# Fitting an antibody to the S1 motif of ribosomal protein bS1

How does an antibody grip a surface where oily side chains sit among charges and exposed backbone? It must cover the oily patches while giving every buried polar group a partner. That is the problem posed by this S1 motif domain of small ribosomal subunit protein bS1, from Chlamydia trachomatis serovar D. All structures here are computed, and each outcome comes from comparing predicted interfaces, not from measurement.

Target: GSDISGVVTKITAFGAFVELQNGIEGLIHVSELSEKPFAKIEDVLSIGDKVSAKVIKLDPDHKKVSLSIK

Starting antibody Fv: VH: QVHLVQSGAEVKEPGSSVTVSCKASGGTFSNYAVSWVRQAPGQGLEWMGGIVPKYGWTTSAQRFQGRVTFTADESTTTVYMDLSSLRSDDTAVYYCARSYARKRPGIISFIRGGFDSWGQGTLVTVSS VL: EIVMTQSPATLSLSSGERATLSCRASRSVSTKLAWYQQKPGQAPRLLIYDASNRATGFSARFAGSGSGTEFTLTISSLQSEDSAIYYCQQYYNLKSLTFGQGTKVEIK

Predicted starting complex, target first:
């Protein structure tokens, strides 16, 4: 649940991948991008955007972090 | 109407550094990012990076990382580009260019909608 | 890096003719594409943003179209003041903004 900073590296239909400050990859699922409705992820995020996100879930075995910016 | 006014032309020795300034007149940096784009003689356009002055957030193109620094002075509505370790192939016209930037909760977006305002350009010549 | 490739390199036409300029991206940039006009000794000037939206101050003779990897700028009736170099530029990847190499438009 703590905040972590990162930069968006890839956008897909289901979410955005983020390279975190510690070098680990995070994912912001499309449901975690905004409280407000949007038509597509590119309306909210771009590759290269700086994000400050909350950690929802850690998966150290697969080096993955689930993130939210809501 | 916002005008971007850049500092004057410079002649530099290899290995030295240059600072180019870009002042916004008739407006502020609120909701804007400033990028730097250079153009070598007879060549195309190359993006170098930029800054969102309100938040101090910077980004640099990979090939310039370690040599370029972007700073801003909000009180004078001026941004600066410092390029170090100059070499002859750094000879170019350096432009500042403005784009909309957007902050949402948790997100700073560097550019939206292209560069809608450009400075007049600053020629930097690095002697061979 | 997303490589932007423009064609033709030079387009030489008579006044009043229709000019068609092409821009191809090495991978999809969605509609995050701008066109710029640059005249000799001047800074580039934003002409089209988001692939098809004309910037203020340009005639309706200029139209942009396309999405993904293929984009077109059309000048419907070429005027002498349209002589310039035109650049496309993607802003889909904000970590590495890239321009095409330019298309020079000249009037015979």
């Amino acid at each position: 649940g703590s905040d972590i900073s990162g930069v968006v590296t890839k956008i897909t239909a289901f979410g955005a991948f983020v390279e975190l400050q510690n070098g680990i990859e995070g994912l912001i699922h499309v449901s975690e991008l905004s409280e407000k409705p949007f038509a597509k992820i590119e309306d909210v995020l771009s590759i290269g955007d700086k994000v400050s996100a909350k950690v929802i879930k850690l998966d150290p075995d697969h080096k993955k972090v689930s993130l939210s910016i809501k | 109407q916002v005008h971007l006014v850049q500092s004057g032309a410079e002649v530099k020795e290899p290995g030295s550094s240059v600072t180019v300034s870009c002042k916004a007149s008739g407006g502020t940096f609120s909701n804007y990012a400033v990028s730097w784009v250079r153009q070598a003689p007879g060549q195309g356009l190359e993006w170098m990076g930029g800054i969102v002055p309100k938040y101090g957030w910077t980004t640099s193109a990979q090939r310039f990382q370690g040599r370029v620094t972007f700073t801003a002075d909000e009180s004078t509505t001026t941004v600066y580009m410092d390029l170090s370790s100059l070499r002859s192939d750094d000879t170019a016209v350096y432009y500042c260019a403005r784009s909309y930037a957007r902050k949402r909760p948790g997100i700073i977006s560097f550019i939206r909608g292209g560069f809608d305002s450009w400075g007049q350009g600053t020629l930097v010549t690095v002697s061979s | 890096e997303i490589v932007m490739t423009q064609s033709p390199a030079t387009l030489s036409l008579s006044s009043g003719e229709r000019a068609t300029l092409s821009c191809r991206a090495s991978r999809s940039v969605s509609t995050k594409l701008a066109w710029y006009q640059q005249k000799p000794g001047q800074a580039p000037r934003l002409l089209i943003y988001d692939a098809s939206n004309r910037a203020t101050g340009f005639s309706a003779r200029f139209a942009g179209s396309g999405s993904g990897t293929e984009f077109t700028l059309t000048i419907s009736s070429l005027q002498s003041e349209d002589s310039a170099i035109y650049y496309c530029q993607q802003y889909y990847n904000l970590k590495s903004l890239t321009f095409g190499q330019g298309t020079k438009v000249e009037i015979k």

Residues are numbered sequentially along each chain, not by an antibody scheme. Each design modifies the working design, the best one so far.

## Heavy-chain CDR3 and nearby light-chain residues

Q: Does heavy-chain I107Y with light-chain Y92K confer improved recognition of the target?

A: No, predicted recognition worsens sharply. Heavy-chain Ile107 lies against target Leu45, Asp49 and Ile69, and light-chain Tyr92 against target Glu42 and Ile47. The variant cannot be placed reliably. Added bulk at one partly oily patch, or added charge at the other, may be responsible.

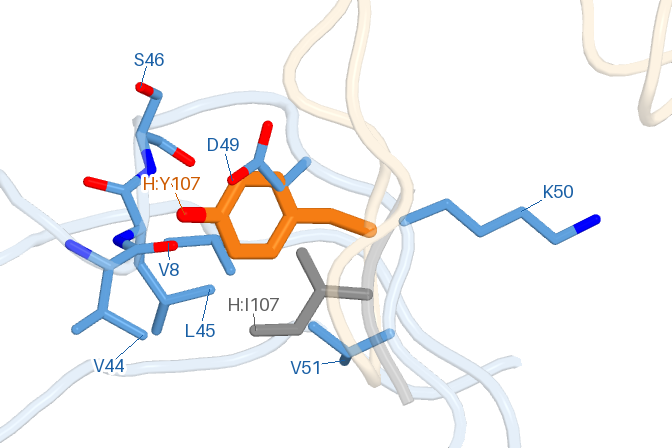
Heavy-chain I107Y, laid onto the earlier pose near target Leu45, Asp49 and Val51, with the old side chain gray, the new one orange and target residues blue. Dashes in these pictures mark polar contacts in a single prediction; the text counts only contacts that most of the models share.

Q: Does heavy-chain R104Y/I111Q weaken or strengthen binding?

A: It strengthens predicted binding, and this becomes the working design. Tyr104 rests on target Val44, as arginine did, and a ring may cover that hydrophobic side chain better. Position 111 has no lasting target contact before or after, though an indirect contribution remains possible.

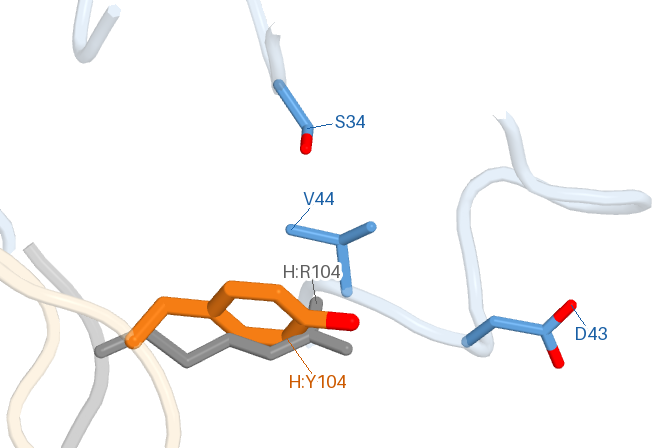
Heavy-chain R104Y beside target Ser34, Asp43 and Val44.

Q: What does heavy-chain Y104F/G106I do to affinity?

A: It leaves predicted affinity about unchanged, so the working design stays. Phe104 loses steady contact with target Val44. Ile106 keeps glycine's backbone hydrogen bond to target Ser52 and also reaches Ile69. The loss and gain may cancel.

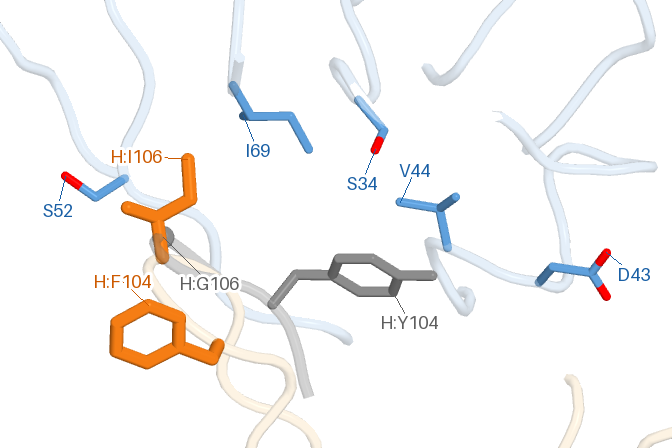
Heavy-chain Y104F/G106I near target Val44, Ser52 and Ile69.

Q: Is binding enhanced by heavy-chain R112F with light-chain K32I?

A: No, predicted binding is greatly diminished, and no dependable pose emerges. In the working design, heavy-chain Arg112 forms a salt bridge with target Asp49 and a hydrogen bond to the Val44 backbone. Light-chain Lys32 lies against target Glu42 and bonds to its backbone. Hydrophobic side chains cannot supply those bonds, which probably explains the loss.

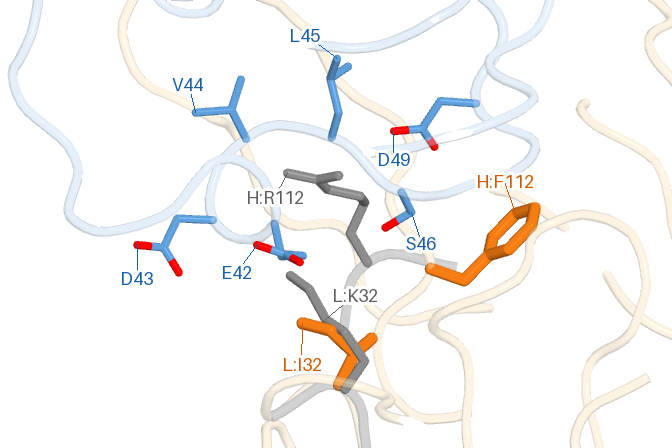
Heavy-chain R112F and light-chain K32I, laid onto the earlier pose near target Glu42, Val44 and Asp49.

## The target strand at Asp49 and the loop before it

Q: In which direction does heavy-chain W57Q/Y104I push binding?

A: Downward, in the prediction. Trp57, in CDR2, covers target Asp49 and Lys50, whereas glutamine reaches only Lys50. Ile104 merely grazes target Val44. Both changes trade a broad ring for a smaller side chain, so lost coverage is a plausible cause.

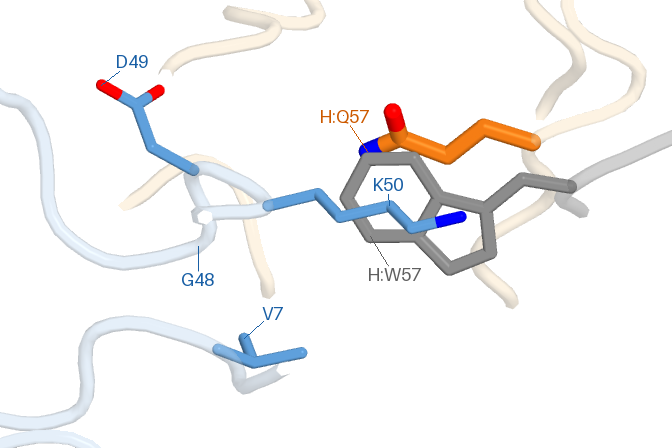
Heavy-chain W57Q beside target Gly48, Asp49 and Lys50.

Q: Does heavy-chain I107T with light-chain Y92R improve recognition?

A: No, modelled recognition is far worse, with no trustworthy placement. Threonine offers less hydrophobic surface to target Leu45 and Ile69. Arginine removes the ring lying on target Glu42 and Ile47, from a residue that also bonds backbone to backbone with Ile47. The same positions changed in the first design, so their effects remain entangled.

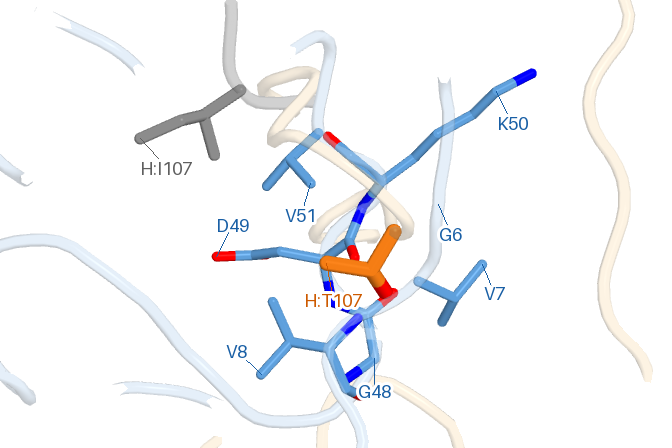
Heavy-chain I107T, laid onto the earlier pose near target Asp49, Lys50 and Val51.

Q: Does heavy-chain I108F/S109L weaken or strengthen binding?

A: It weakens predicted binding severely and leaves the pose uncertain. Ile108 pairs its backbone with that of target Lys50, and Ser109 hydrogen-bonds to target Asp49. Leucine lacks the hydroxyl for that bond, and the larger side chains may crowd the backbone pairing.

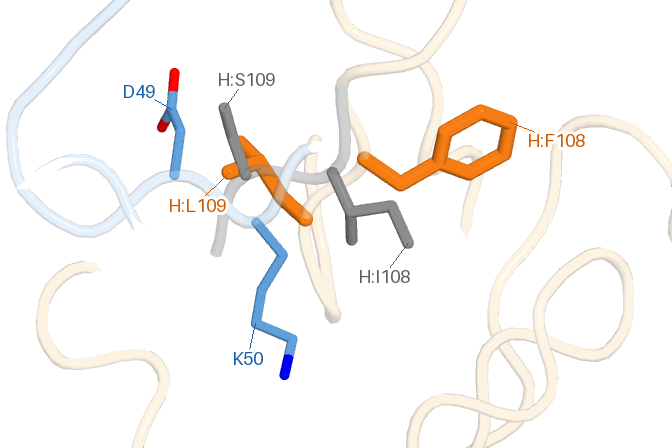
Heavy-chain I108F/S109L beside target Asp49 and Lys50.

Q: What does light-chain Y92Q/N93V do to affinity?

A: It lowers predicted affinity. Gln92 keeps the backbone bond to target Ile47 but loses the ring's contact with Glu42 and Ile47. Val93 only brushes Ile47, where asparagine sat snugly. Light-chain Leu94 gains contact with target Asp49, apparently too little to compensate.

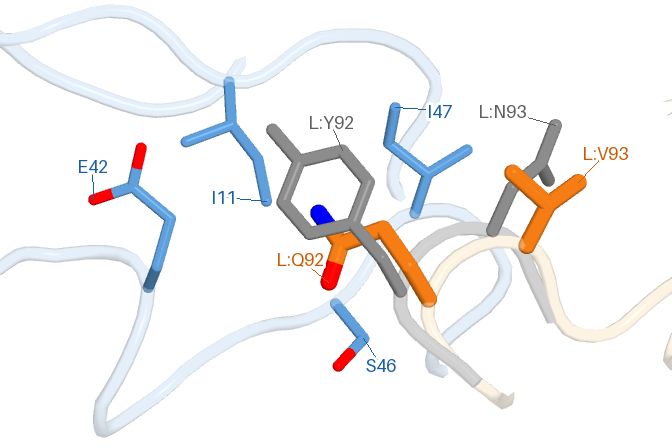
Light-chain Y92Q/N93V near target Ile11, Glu42 and Ile47.

Q: Is binding enhanced by heavy-chain R102F with light-chain L94S?

A: Yes, predicted binding is enhanced, and both changes enter the working design. Light-chain Ser94 gives up leucine's contact with target Ser46, keeps the backbone pairing with Ile47, and adds hydrogen bonds to Asp49 and the Ile47 backbone. Light-chain Lys32 also gains a bond to target Ser46. A small hydroxyl seems to suit this polar spot.

Heavy-chain Arg102, initially bonded to the target Asp43 backbone, has no steady contact by this stage, and neither does phenylalanine. Its share of the gain is unknown.

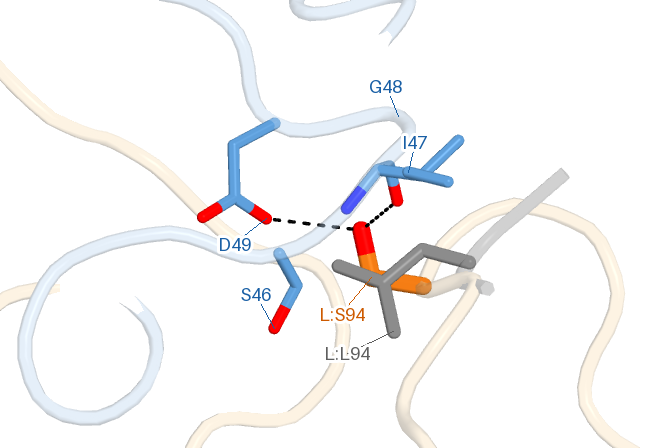
Light-chain L94S beside target Ser46, Ile47 and Asp49.

## The flanks of the site

Q: In which direction does heavy-chain P105F with light-chain Y91S push binding?

A: Steeply downward, by prediction. Heavy-chain position 105 only skims target Ile69, and light-chain position 91 only skims Ser46, both before and after. Contacts do not explain the drop; proline's rigidity or tyrosine's bulk may support the loops themselves.

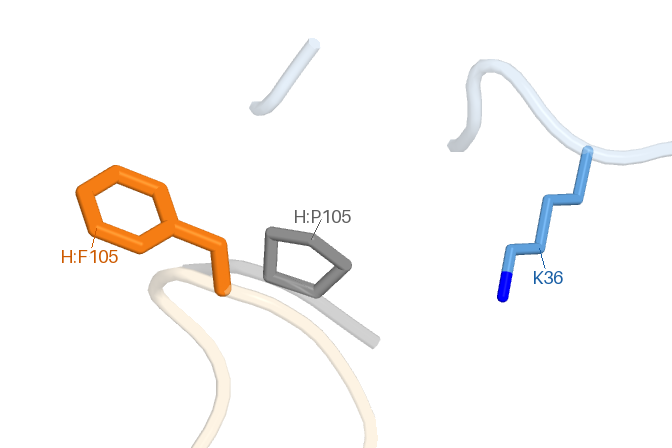
Heavy-chain P105F near target Lys36.

Q: Does heavy-chain W57Q with light-chain S30R improve recognition?

A: No, predicted recognition is much worse. Light-chain Arg30 exchanges serine's hydrogen bond to target Lys40 for one to the Ile11 backbone and adds a salt bridge with Glu42. Heavy-chain Ile107 gains contact with target Val44. However, heavy-chain Gln57 again loses target Asp49, and light-chain Lys32 loses its bond to Ser46. A new salt bridge does not guarantee a better interface.

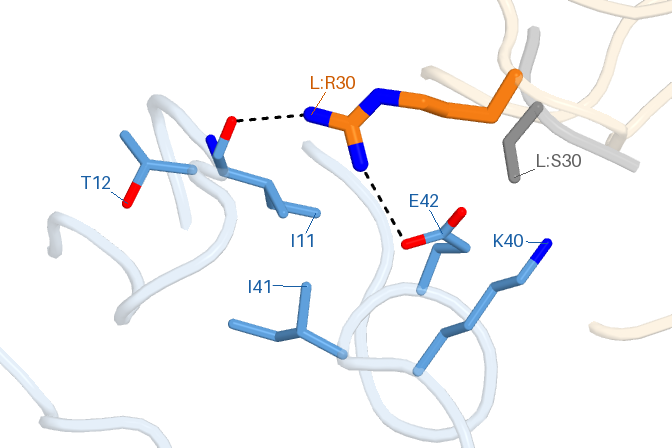
Light-chain S30R near target Ile11, Lys40 and Glu42.

Q: Does heavy-chain G106R/I107F weaken or strengthen binding?

A: It greatly weakens modelled binding, and no credible pose is found. Gly106 bonds backbone to backbone with target Ser52, while Ile107 nestles among target Leu45, Asp49, Val51 and Ile69. Position 106 accepted isoleucine earlier, so suspicion falls on arginine's length and charge, or on a ring fitting poorly at 107.

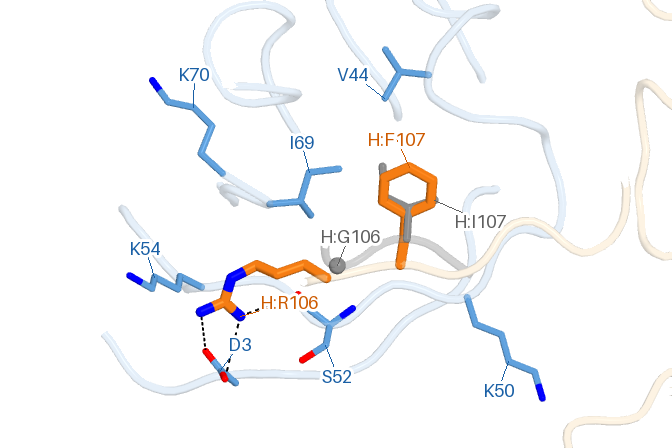
Heavy-chain G106R/I107F near target Ser52, Lys54 and Ile69.

## The light-chain loops and heavy-chain CDR2

Q: What does light-chain K32F/K95S do to affinity?

A: It lowers predicted affinity steeply. Phe32 still touches target Glu42 but cannot make lysine's bonds to the Glu42 backbone and Ser46. Ser95 keeps the contact with target Gly48. The losses spread: heavy-chain Trp57 leaves target Asp49, light-chain Ser30 leaves Glu42, and light-chain Tyr92 loses its backbone bond to Ile47. Lys32 may help hold the interface in register.

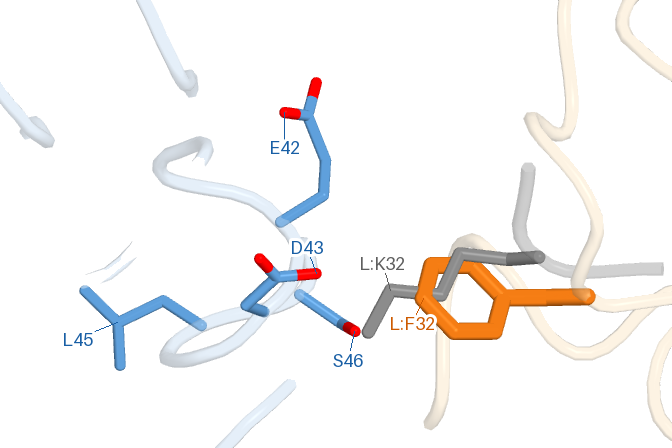
Light-chain K32F beside target Glu42, Asp43 and Ser46.

Q: Is binding enhanced by heavy-chain W57Y with light-chain K95P?

A: No, predicted binding is heavily diminished, and the complex cannot be modelled with confidence. Tyrosine offers a smaller ring than tryptophan to target Asp49 and Lys50. Proline replaces the lysine lying on target Gly48 and could distort the neighbouring backbone that pairs with Ile47.

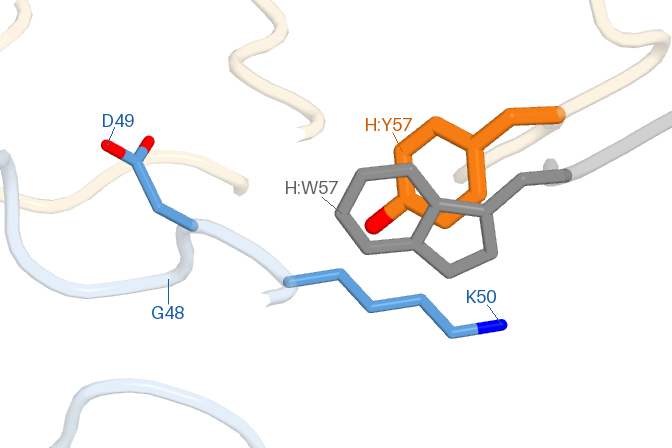
Heavy-chain W57Y near target Gly48, Asp49 and Lys50.

Q: In which direction does light-chain T31I/Y92W push binding?

A: Upward, in the prediction, and both changes are kept. By now Tyr92 touches only target Ile47. Tryptophan keeps that contact and its backbone bond while spreading over target Ile11, Glu42 and Ser46. Light-chain positions 30 and 31 both lose their hydrogen bonds to target Lys40. The broader ring probably outweighs that loss, though neither change is tested alone.

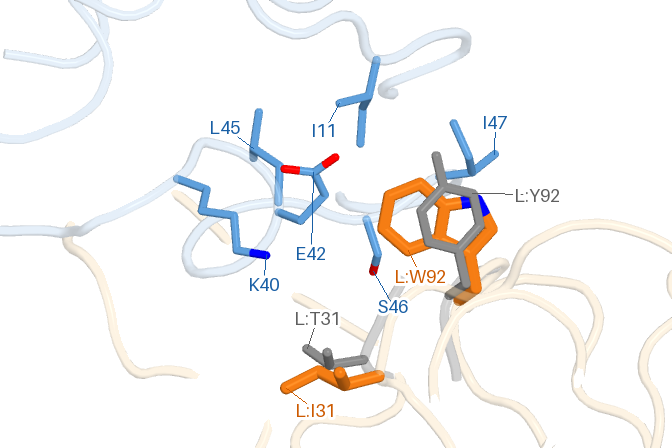
Light-chain T31I/Y92W near target Ile11, Lys40, Glu42 and Ile47.

## The whole interface

The best design carries heavy-chain R102F/R104Y/I111Q and light-chain T31I/Y92W/L94S. It is predicted to bind far better than the start, and its modelled interface is moderately confident.

Final design: VH: QVHLVQSGAEVKEPGSSVTVSCKASGGTFSNYAVSWVRQAPGQGLEWMGGIVPKYGWTTSAQRFQGRVTFTADESTTTVYMDLSSLRSDDTAVYYCARSYAFKYPGIISFQRGGFDSWGQGTLVTVSS VL: EIVMTQSPATLSLSSGERATLSCRASRSVSIKLAWYQQKPGQAPRLLIYDASNRATGFSARFAGSGSGTEFTLTISSLQSEDSAIYYCQQYWNSKSLTFGQGTKVEIK

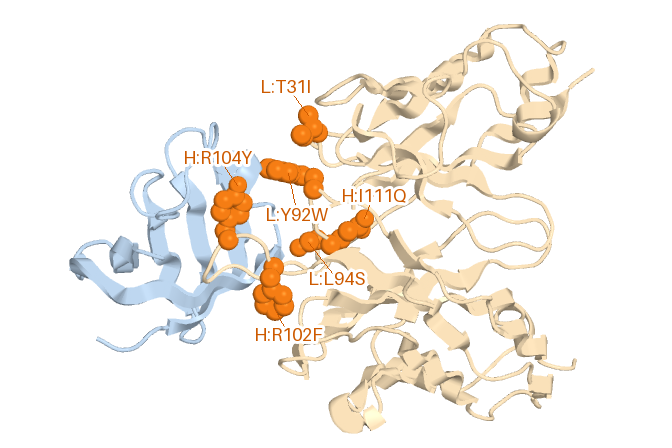
The final complex, with the target pale blue, the binder pale orange and side chains that differ from the start as orange spheres.

Since every design pairs changes, preferences at single positions are inferences. The predictions favor a binder that matches the target's exposed backbone, with heavy-chain 106 and 108 pairing with Ser52 and Lys50, and light-chain 92 and 94 with Ile47.

Around that framework, they favor isoleucine at heavy-chain 107 against target Leu45 and Ile69. Broad rings suit the surfaces nearby: heavy-chain Trp57 over Asp49 and Lys50, heavy-chain Tyr104 over Lys36 and Val44, and light-chain Trp92 across Ile11 and Ile47. Target Asp49 is best met by heavy-chain Arg112 and the small hydroxyls of heavy-chain Ser109 and light-chain Ser94, and the Glu42 backbone by light-chain Lys32.

The predictions argue against making those polar partners hydrophobic, shrinking the rings, resizing heavy-chain Ile107 or putting a positive charge at light-chain 92. They also counsel caution with heavy-chain Pro105 and light-chain Tyr91 and Lys95, which may matter more than their modest contacts suggest.